# Substitutions at the interface between a minibinder and a CheW domain protein

The target was a CheW domain protein from Kangiella, a member of a family known for coupling receptors to kinases in bacterial chemotaxis. Its site combined a hydrophobic patch with exposed backbone groups and flanking charged loops. The binder was a four-helix protein of 89 residues. All structures and binding outcomes came from computation rather than measurement.

Target sequence: MTETVKDVYSFLVPMLDDSLLLPNTVIAEIVPFMNVSLDDDIENNDHWKVGTVIWRNQTIPVVAIERLQGKKDLGDIKRSRIAICYTLNGNEEVPFVALMVRGIPRLVPVDEENSEFIADEIQGQDDGVKAWVKVDGKKALIPDLDFIETKLASA

Starting binder sequence: MSEKERVKRKLEEYFRERGRFYREIAEKFGLKVLAEYAEAAARKFAPILREYIERANSKEELLELVREEFKDQPELLKEYEEVVGELYE

In the starting model, binder helix 2 lay across target Leu21, Leu22, Pro23, Thr25, Tyr86, Leu88 and Ile142. Helix 1, helix 4 and the loop preceding helix 4 made further contacts. Each variant was compared with the reference, meaning the best design up to that point, and its substitutions, all in the binder, were carried forward only where stated.

## Helices 1 and 2

The p.Lys28His/p.Lys44Arg variant replaced two lysines, the first salt-bridged to target Glu112 and the second resting on target Tyr86. It was predicted to engage the target more tightly than the starting design and became the reference. His28 stayed against target Glu112 without the salt bridge, while Arg44 added a hydrogen bond to the target Thr25 backbone. Arginine's reach and additional donors may have helped, although neither substitution was tested alone.

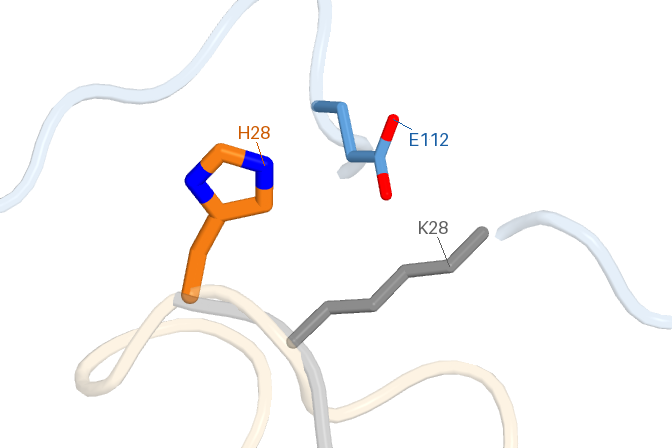
The p.Lys28His site beside target Glu112, with the old side chain gray, the new one orange and target residues blue. Only one of the repeated predictions is pictured each time, with dashes for its possible hydrogen bonds; the text counts only contacts that most of the models share.

In p.Phe29Arg/p.Tyr37Phe/p.Arg44Leu, binder Phe29 had touched target Phe117 and Ala131, and binder Arg44 target Thr25 and Tyr86. Binder Tyr37 had filled a hydrophobic site while hydrogen-bonding to the backbone of target Pro143 and Leu145. Predicted binding moved sharply downward, and no reliable complex emerged. Removing both the hydroxyl and the guanidinium plausibly deprived helix 2 of its polar anchors.

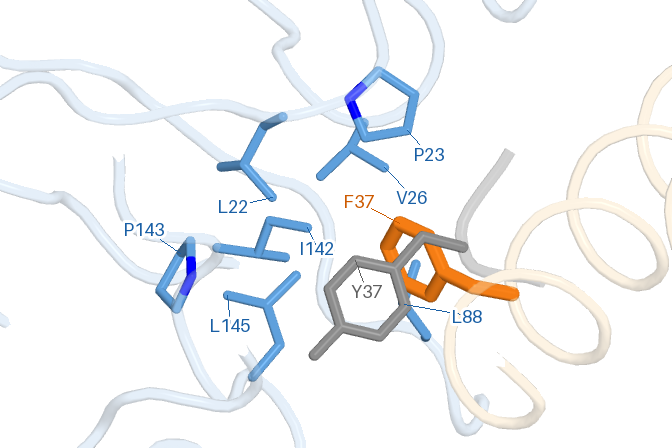
The p.Tyr37Phe substitution, overlaid on the earlier pose, near target Leu88, Pro143 and Leu145.

## Helix 4 and the preceding loop

The p.Gln73Asn substitution shortened a loop residue that only grazed target Asn24 and Ile27. Against the reference, it roughly tied on predicted affinity. Asn73 hydrogen-bonded to the backbone of both target residues, but these bonds brought no evident benefit.

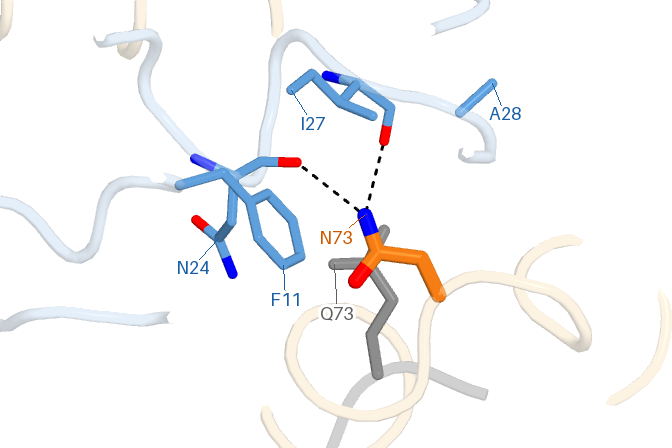
The p.Gln73Asn site with target Phe11, Asn24, Ile27 and Ala28.

In helix 4, p.Glu75Gln/p.Leu76Val/p.Leu87Tyr changed residues that had contacted, respectively, target Tyr9, target Thr25 and nothing consistently. With these substitutions, the binder was expected to bind far less tightly, and its placement became uncertain. Valine is shorter than leucine and less suited to helices, so position 76 was a possible cause.

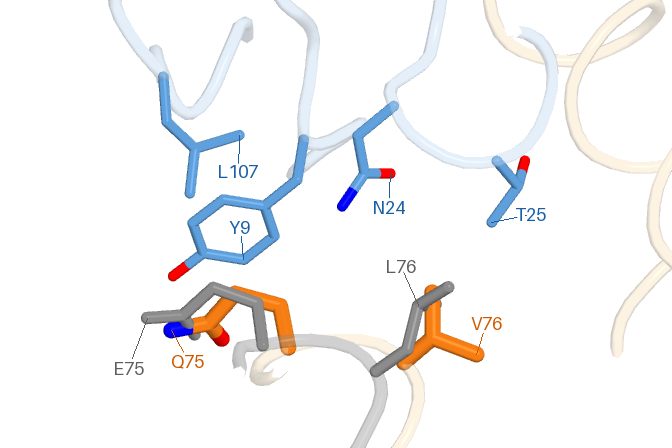
The p.Glu75Gln/p.Leu76Val sites near target Tyr9, Thr25 and Leu107.

## The central helix and its flanks

In p.Phe29Tyr/p.Phe45His/p.Asp72Gly, binder Phe29 had rested on target Phe117 and Ala131, binder Phe45 had brushed target Thr25, and binder Asp72 had lacked a steady partner. The combination appeared to leave predicted affinity much higher, and it became the reference. Tyr29 kept the same partners, His45 bonded to the target Thr25 backbone and met target Tyr86, and binder Arg44 gained hydrogen bonds to target Thr87. The added bonding may have helped, as may removing an acid near target Glu29.

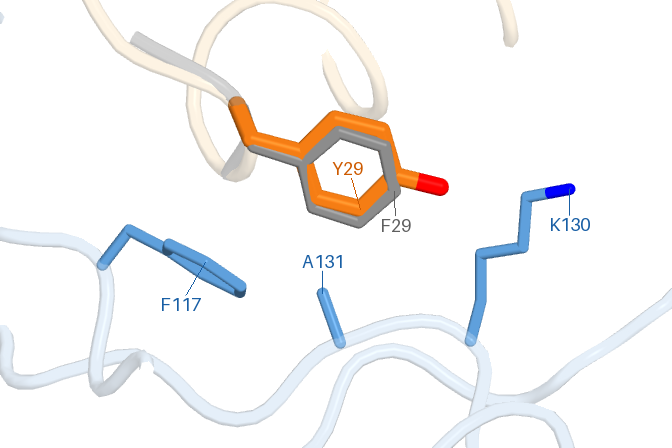
The p.Phe29Tyr site with target Phe117, Lys130 and Ala131.

The p.Ala35Met substitution enlarged a helix 2 residue in marginal contact with target Val8. The modelled binder engaged the target far less tightly than the reference did. Met35 settled against target Val8, while binder Ile25 lost target Lys6 and binder Gln73 exchanged target Ala28 for Asn24 as a packing partner. The added bulk may have shifted the binder unfavorably in this background.

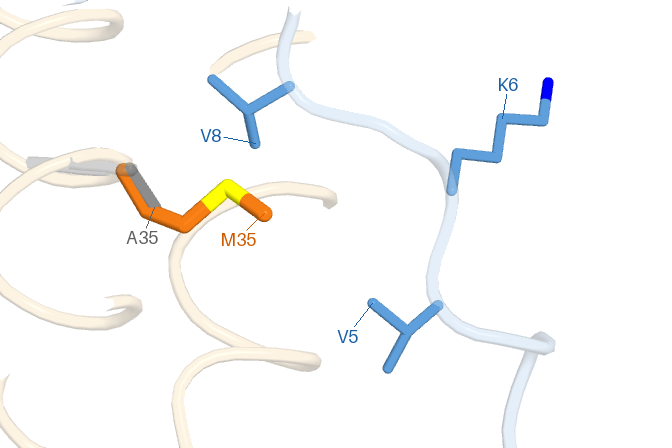
The p.Ala35Met site with target Val5, Lys6 and Val8.

In p.Glu27Asn/p.Gly30Val/p.Leu34Met/p.Arg44His, the glutamate had lain near target Glu112 and the glycine near target Phe117. The leucine had occupied the patch around target Leu21, and the arginine had bonded to target Thr87 and Pro95. The direction of predicted binding was downward. Val30 gained packing, but Met34 lost target Val110, and His44 kept only the backbone bond to target Thr87. Histidine was perhaps too short to reproduce the arginine's bonding.

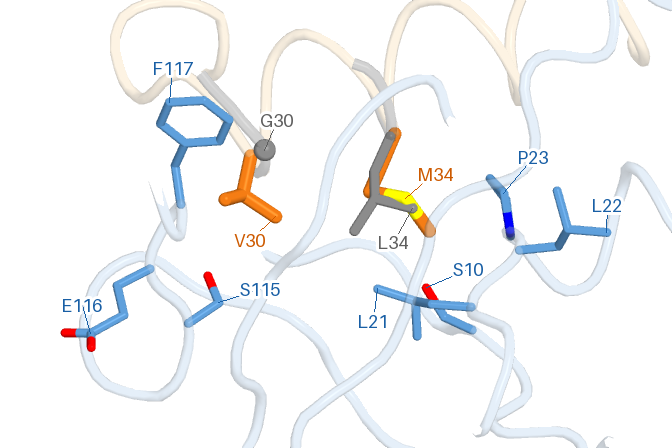
The p.Gly30Val/p.Leu34Met sites near target Leu21, Pro23 and Phe117.

The p.Gln73Leu substitution removed a loop amide that, in this reference, bonded to the backbone of target Asn24 and Ile27. The variant lost heavily on predicted affinity. Leu73 lay against target Phe11, Ile27 and Ala28 but made no hydrogen bonds, suggesting that this stretch of backbone needed a polar partner.

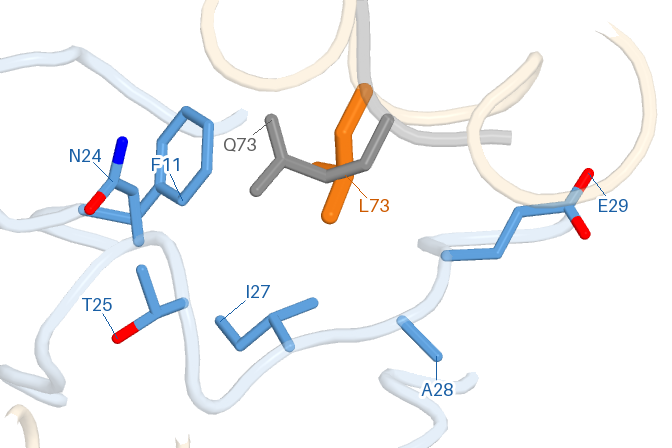
The p.Gln73Leu site with target Phe11, Asn24, Ile27 and Ala28.

The p.His28Lys/p.Ala42Val/p.Arg44Lys/p.Gly72Asp variant restored three starting residues and enlarged an alanine without steady contacts. The histidine had touched target Glu116 and Phe117, the arginine had bonded to target Thr87 and Pro95, and the glycine had skirted target Glu29. The binder was expected to bind much less tightly. Val42 reached target Thr25, but Lys44 lacked the bond to target Pro95, and Asp72 pressed against target Glu29. Lost bonding and charge repulsion may both have contributed.

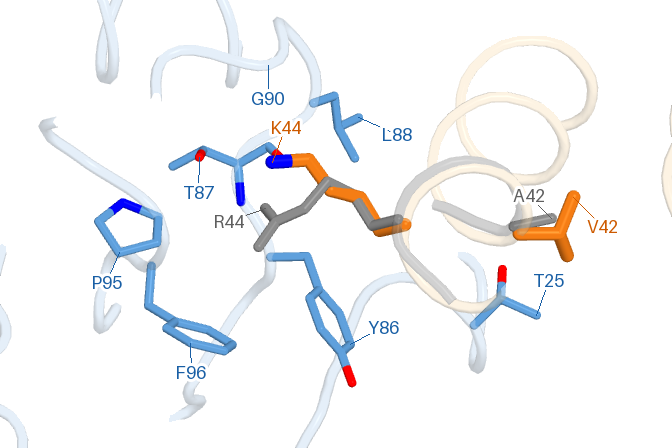
The p.Ala42Val/p.Arg44Lys sites near target Thr25, Tyr86, Thr87 and Pro95.

In p.Leu34Phe/p.His45Tyr/p.Gly72Asn, larger residues replaced those facing target Leu21, Thr25 and Glu29, respectively. This seemed to leave computed affinity far lower. Phe34 and Tyr45 retained their predecessors' partners, and Phe34 added target Ser10, but binder Ile25, Tyr29 and Leu31 lost contacts. Crowding was possible, although the contacts did not clearly explain so large a decline.

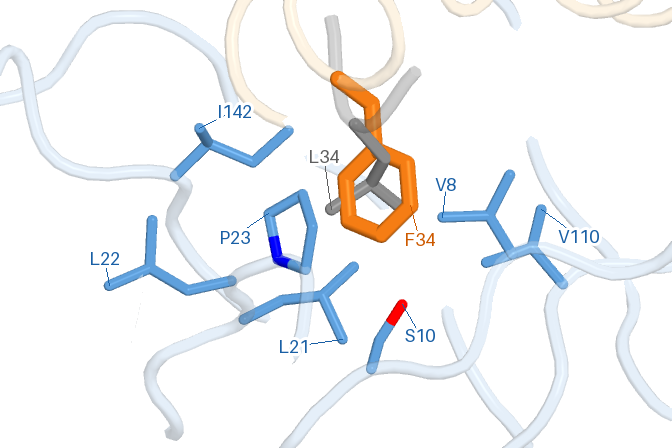
The p.Leu34Phe site among target Ser10, Leu21, Pro23 and Ile142.

## Helix 3 and the turn into helix 4

The p.Phe70Tyr substitution added a hydroxyl to a helix 3 ring that scarcely reached target Tyr86. The resulting binder was predicted to engage the target more tightly than the reference and replaced it. Tyr70 remained peripheral, while binder Glu69 gained a hydrogen bond to target Tyr86 and lost its salt bridge with target Arg56. Binder Arg44 and His45 also gave up contacts, so the benefit was probably indirect and remained poorly explained.

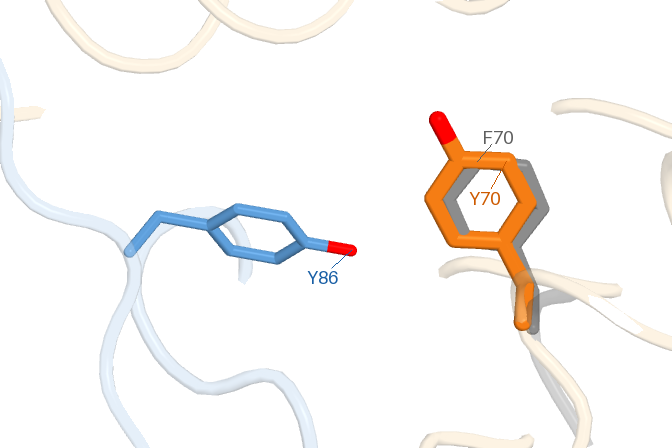
The p.Phe70Tyr site beside target Tyr86.

In p.Gln73Asn/p.Glu75Phe, the glutamine had bonded to the backbone of target Asn24 and Ile27, and the glutamate had touched target Leu107. Predicted binding showed no clear movement. Asn73 preserved those bonds and Phe75 added contact with target Phe11, suggesting that extra hydrophobic surface at this edge offered little.

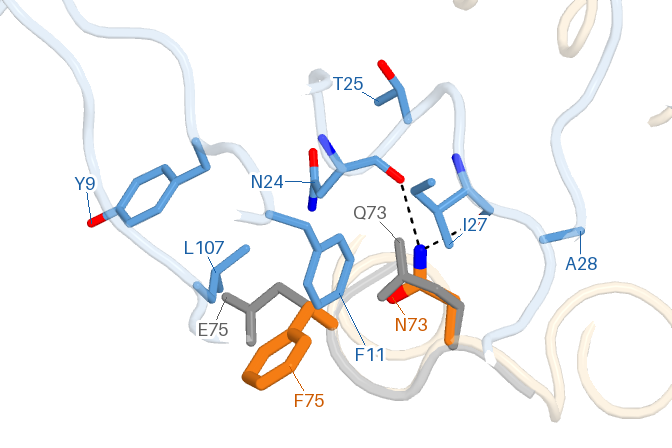
The p.Gln73Asn/p.Glu75Phe sites near target Phe11, Asn24, Ile27 and Leu107.

## The hydrophobic patch and its surroundings

In p.Leu34Glu/p.Ala41Val/p.Glu51Ser/p.Gly72Asp, the leucine had sat among target Leu21, Leu22, Pro23 and Ile142, and the alanine against target Thr25 and Val26. The glutamate had no regular partner, and the glycine had bordered target Glu29. The variant lost to the reference by a wide margin on predicted affinity and yielded no dependable binding mode. Burying a carboxylate in the hydrophobic patch was a likely cause, possibly compounded by crowding at binder position 41 and repulsion at 72.

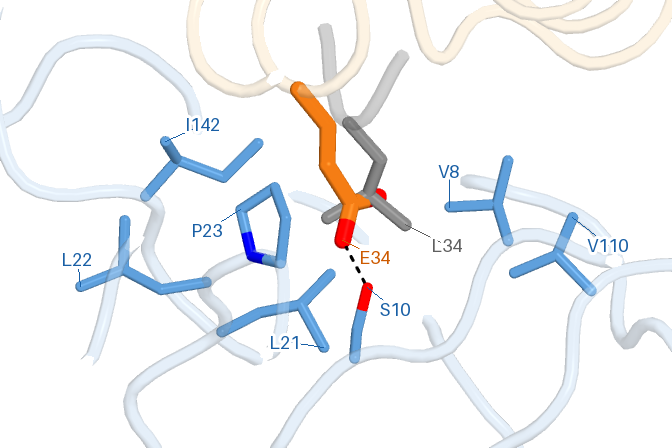
The p.Leu34Glu site among target Leu21, Leu22, Pro23 and Ile142.

In p.His28Lys/p.Ala35Met/p.Pro47Arg/p.Gln73Asn, the histidine and alanine had lightly touched target Glu112 and Val8, respectively. The proline had made no steady contact, and the glutamine had bonded to target Asn24 and Ile27. The binder was expected to bind more tightly, and all four substitutions were carried forward.

Met35 met target Val8, Arg47 grazed target Gly90, and Asn73 added a bond to the target Asn24 side chain, while Lys28 had no steady partner. Binder Tyr14 and Arg18 gained contact with target Lys6. Replacing a proline within helix 2 may have let the binder accommodate the methionine, which had been unfavorable alone, but no variant isolated this effect.

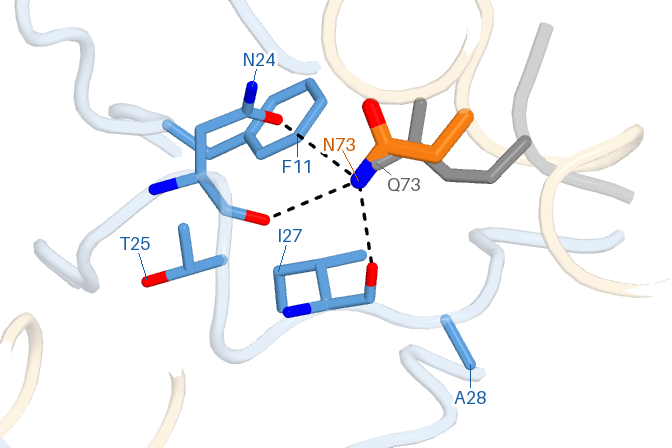
The p.Gln73Asn site with target Asn24, Thr25 and Ile27.

The p.Val33Ile substitution extended a helix 2 residue lying against target Glu121, Lys130, Ala131 and Ile142. It appeared to leave predicted affinity about where it was. Ile33 kept those partners and the bond from its backbone to target Glu121, so the site seemed to accept either branched side chain.

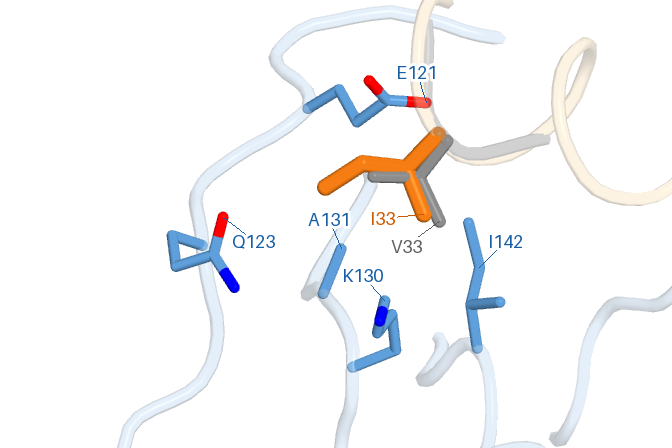
The p.Val33Ile site among target Glu121, Lys130, Ala131 and Ile142.

## The target's amino terminus and outer loops

In helix 4, p.Glu79Asp/p.Glu86Gln/p.Leu87Val altered residues touching target Met1 or Lys6, including a salt bridge from binder Glu86 to that lysine. The modelled binder engaged the target about as tightly as the reference did. None of the new residues held a steady contact, and binder Tyr14 and Arg18 also released target Lys6. These terminal contacts probably contributed little.

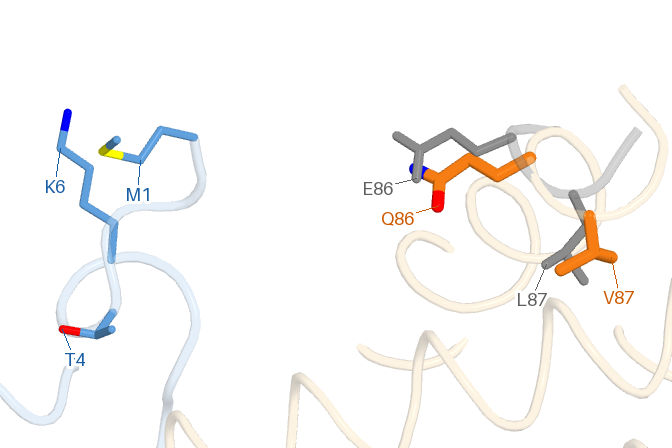
The p.Glu86Gln/p.Leu87Val sites near target Met1, Thr4 and Lys6.

In p.Tyr29Lys/p.Glu69Val/p.Glu75His, binder Tyr29 had bonded to target Asp111, binder Glu69 had bonded to target Arg56 and Tyr86, and binder Glu75 had touched target Tyr9 and Leu107. Predicted binding moved neither clearly up nor down. Lys29 bonded to the target Glu112 backbone, Val69 kept only its backbone bond to target Arg56, and His75 retained the same neighbors. These rim positions seemed tolerant, and the bond to target Tyr86 dispensable.

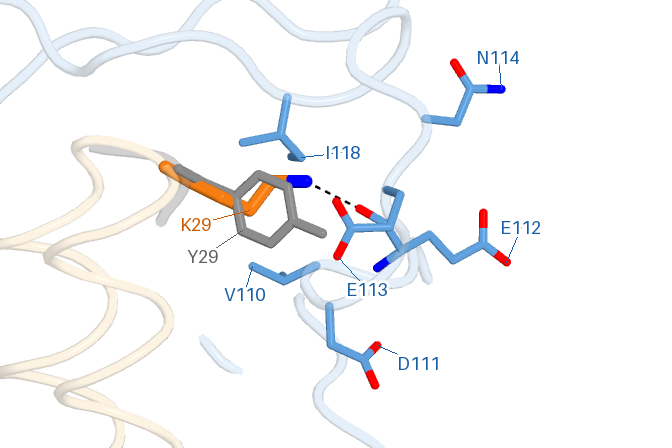
The p.Tyr29Lys site near target Asp111, Glu112 and Ile118.

In p.Tyr14Asn/p.Glu17Asp/p.Gly72Leu, the tyrosine had rested on target Met1 and Lys6, the glutamate had lacked a stable partner, and the glycine had skimmed target Ala28, Glu29 and Arg56. Against the reference, the variant lost substantially on predicted affinity. Asn14 and binder Arg18 lost their hold on the target's amino terminus, and Leu72 pressed on target Glu29. Because similar terminal losses had been tolerated, added bulk or reduced flexibility at binder position 72 was the likelier explanation.

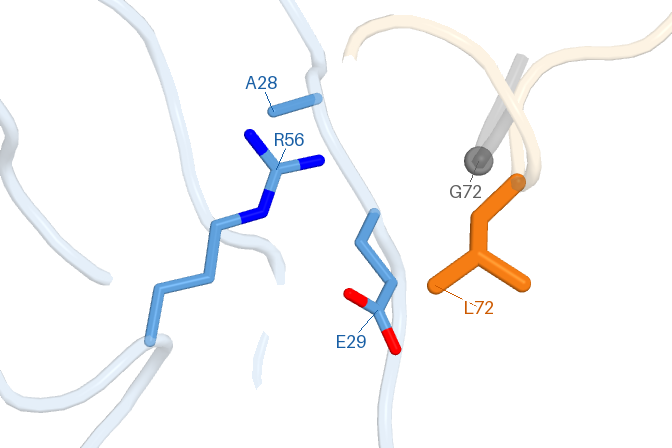
The p.Gly72Leu site with target Ala28, Glu29 and Arg56.

## The interface as a whole

The best design was the variant that introduced p.His28Lys/p.Ala35Met/p.Pro47Arg/p.Gln73Asn. With position 28 restored to lysine, it differed from the start by p.Phe29Tyr/p.Ala35Met/p.Lys44Arg/p.Phe45His/p.Pro47Arg/p.Phe70Tyr/p.Asp72Gly/p.Gln73Asn. Its interface was modelled with confidence, and it was predicted to bind far more tightly than the starting design.

Final binder sequence: MSEKERVKRKLEEYFRERGRFYREIAEKYGLKVLMEYAEAAARRHARILREYIERANSKEELLELVREEYKGNPELLKEYEEVVGELYE

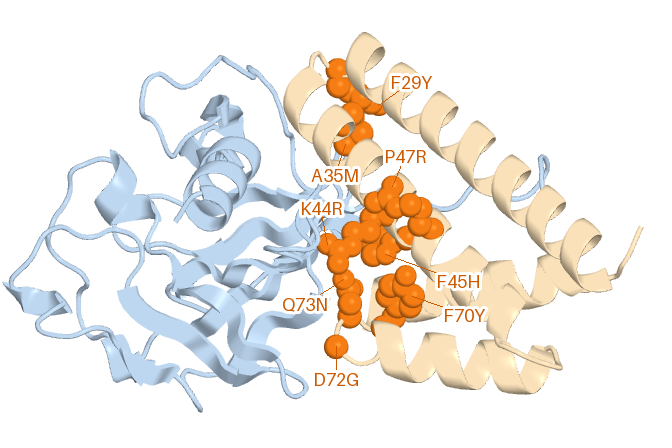
The final complex, with the target pale blue, the binder pale orange and side chains that differ from the start as orange spheres.

The predictions favored an interface carried by binder helix 2. Valine or isoleucine at 33, leucine at 34 and tyrosine at 37 covered the hydrophobic patch, with alanines at 38, 40 and 41 lying close against the target. They also favored side chains able to hydrogen-bond to exposed target backbone: binder Tyr37, Arg44, His45 and either asparagine or glutamine at 73. Glycine was preferred at binder position 72 and tyrosine at 70, whereas positions 29, 69, 75, 79, 86 and 87 each tolerated some change.

The clearest changes to avoid, each tested alone, were leucine at binder position 73 and methionine at 35 without its accompanying substitutions. With less certainty, because they were tested only in combinations, the predictions also disfavored charge or aromatic bulk at 34, loss of the hydroxyl at 37, shorter replacements for arginine at 44, and an acidic or otherwise larger residue at 72, beside target Glu29.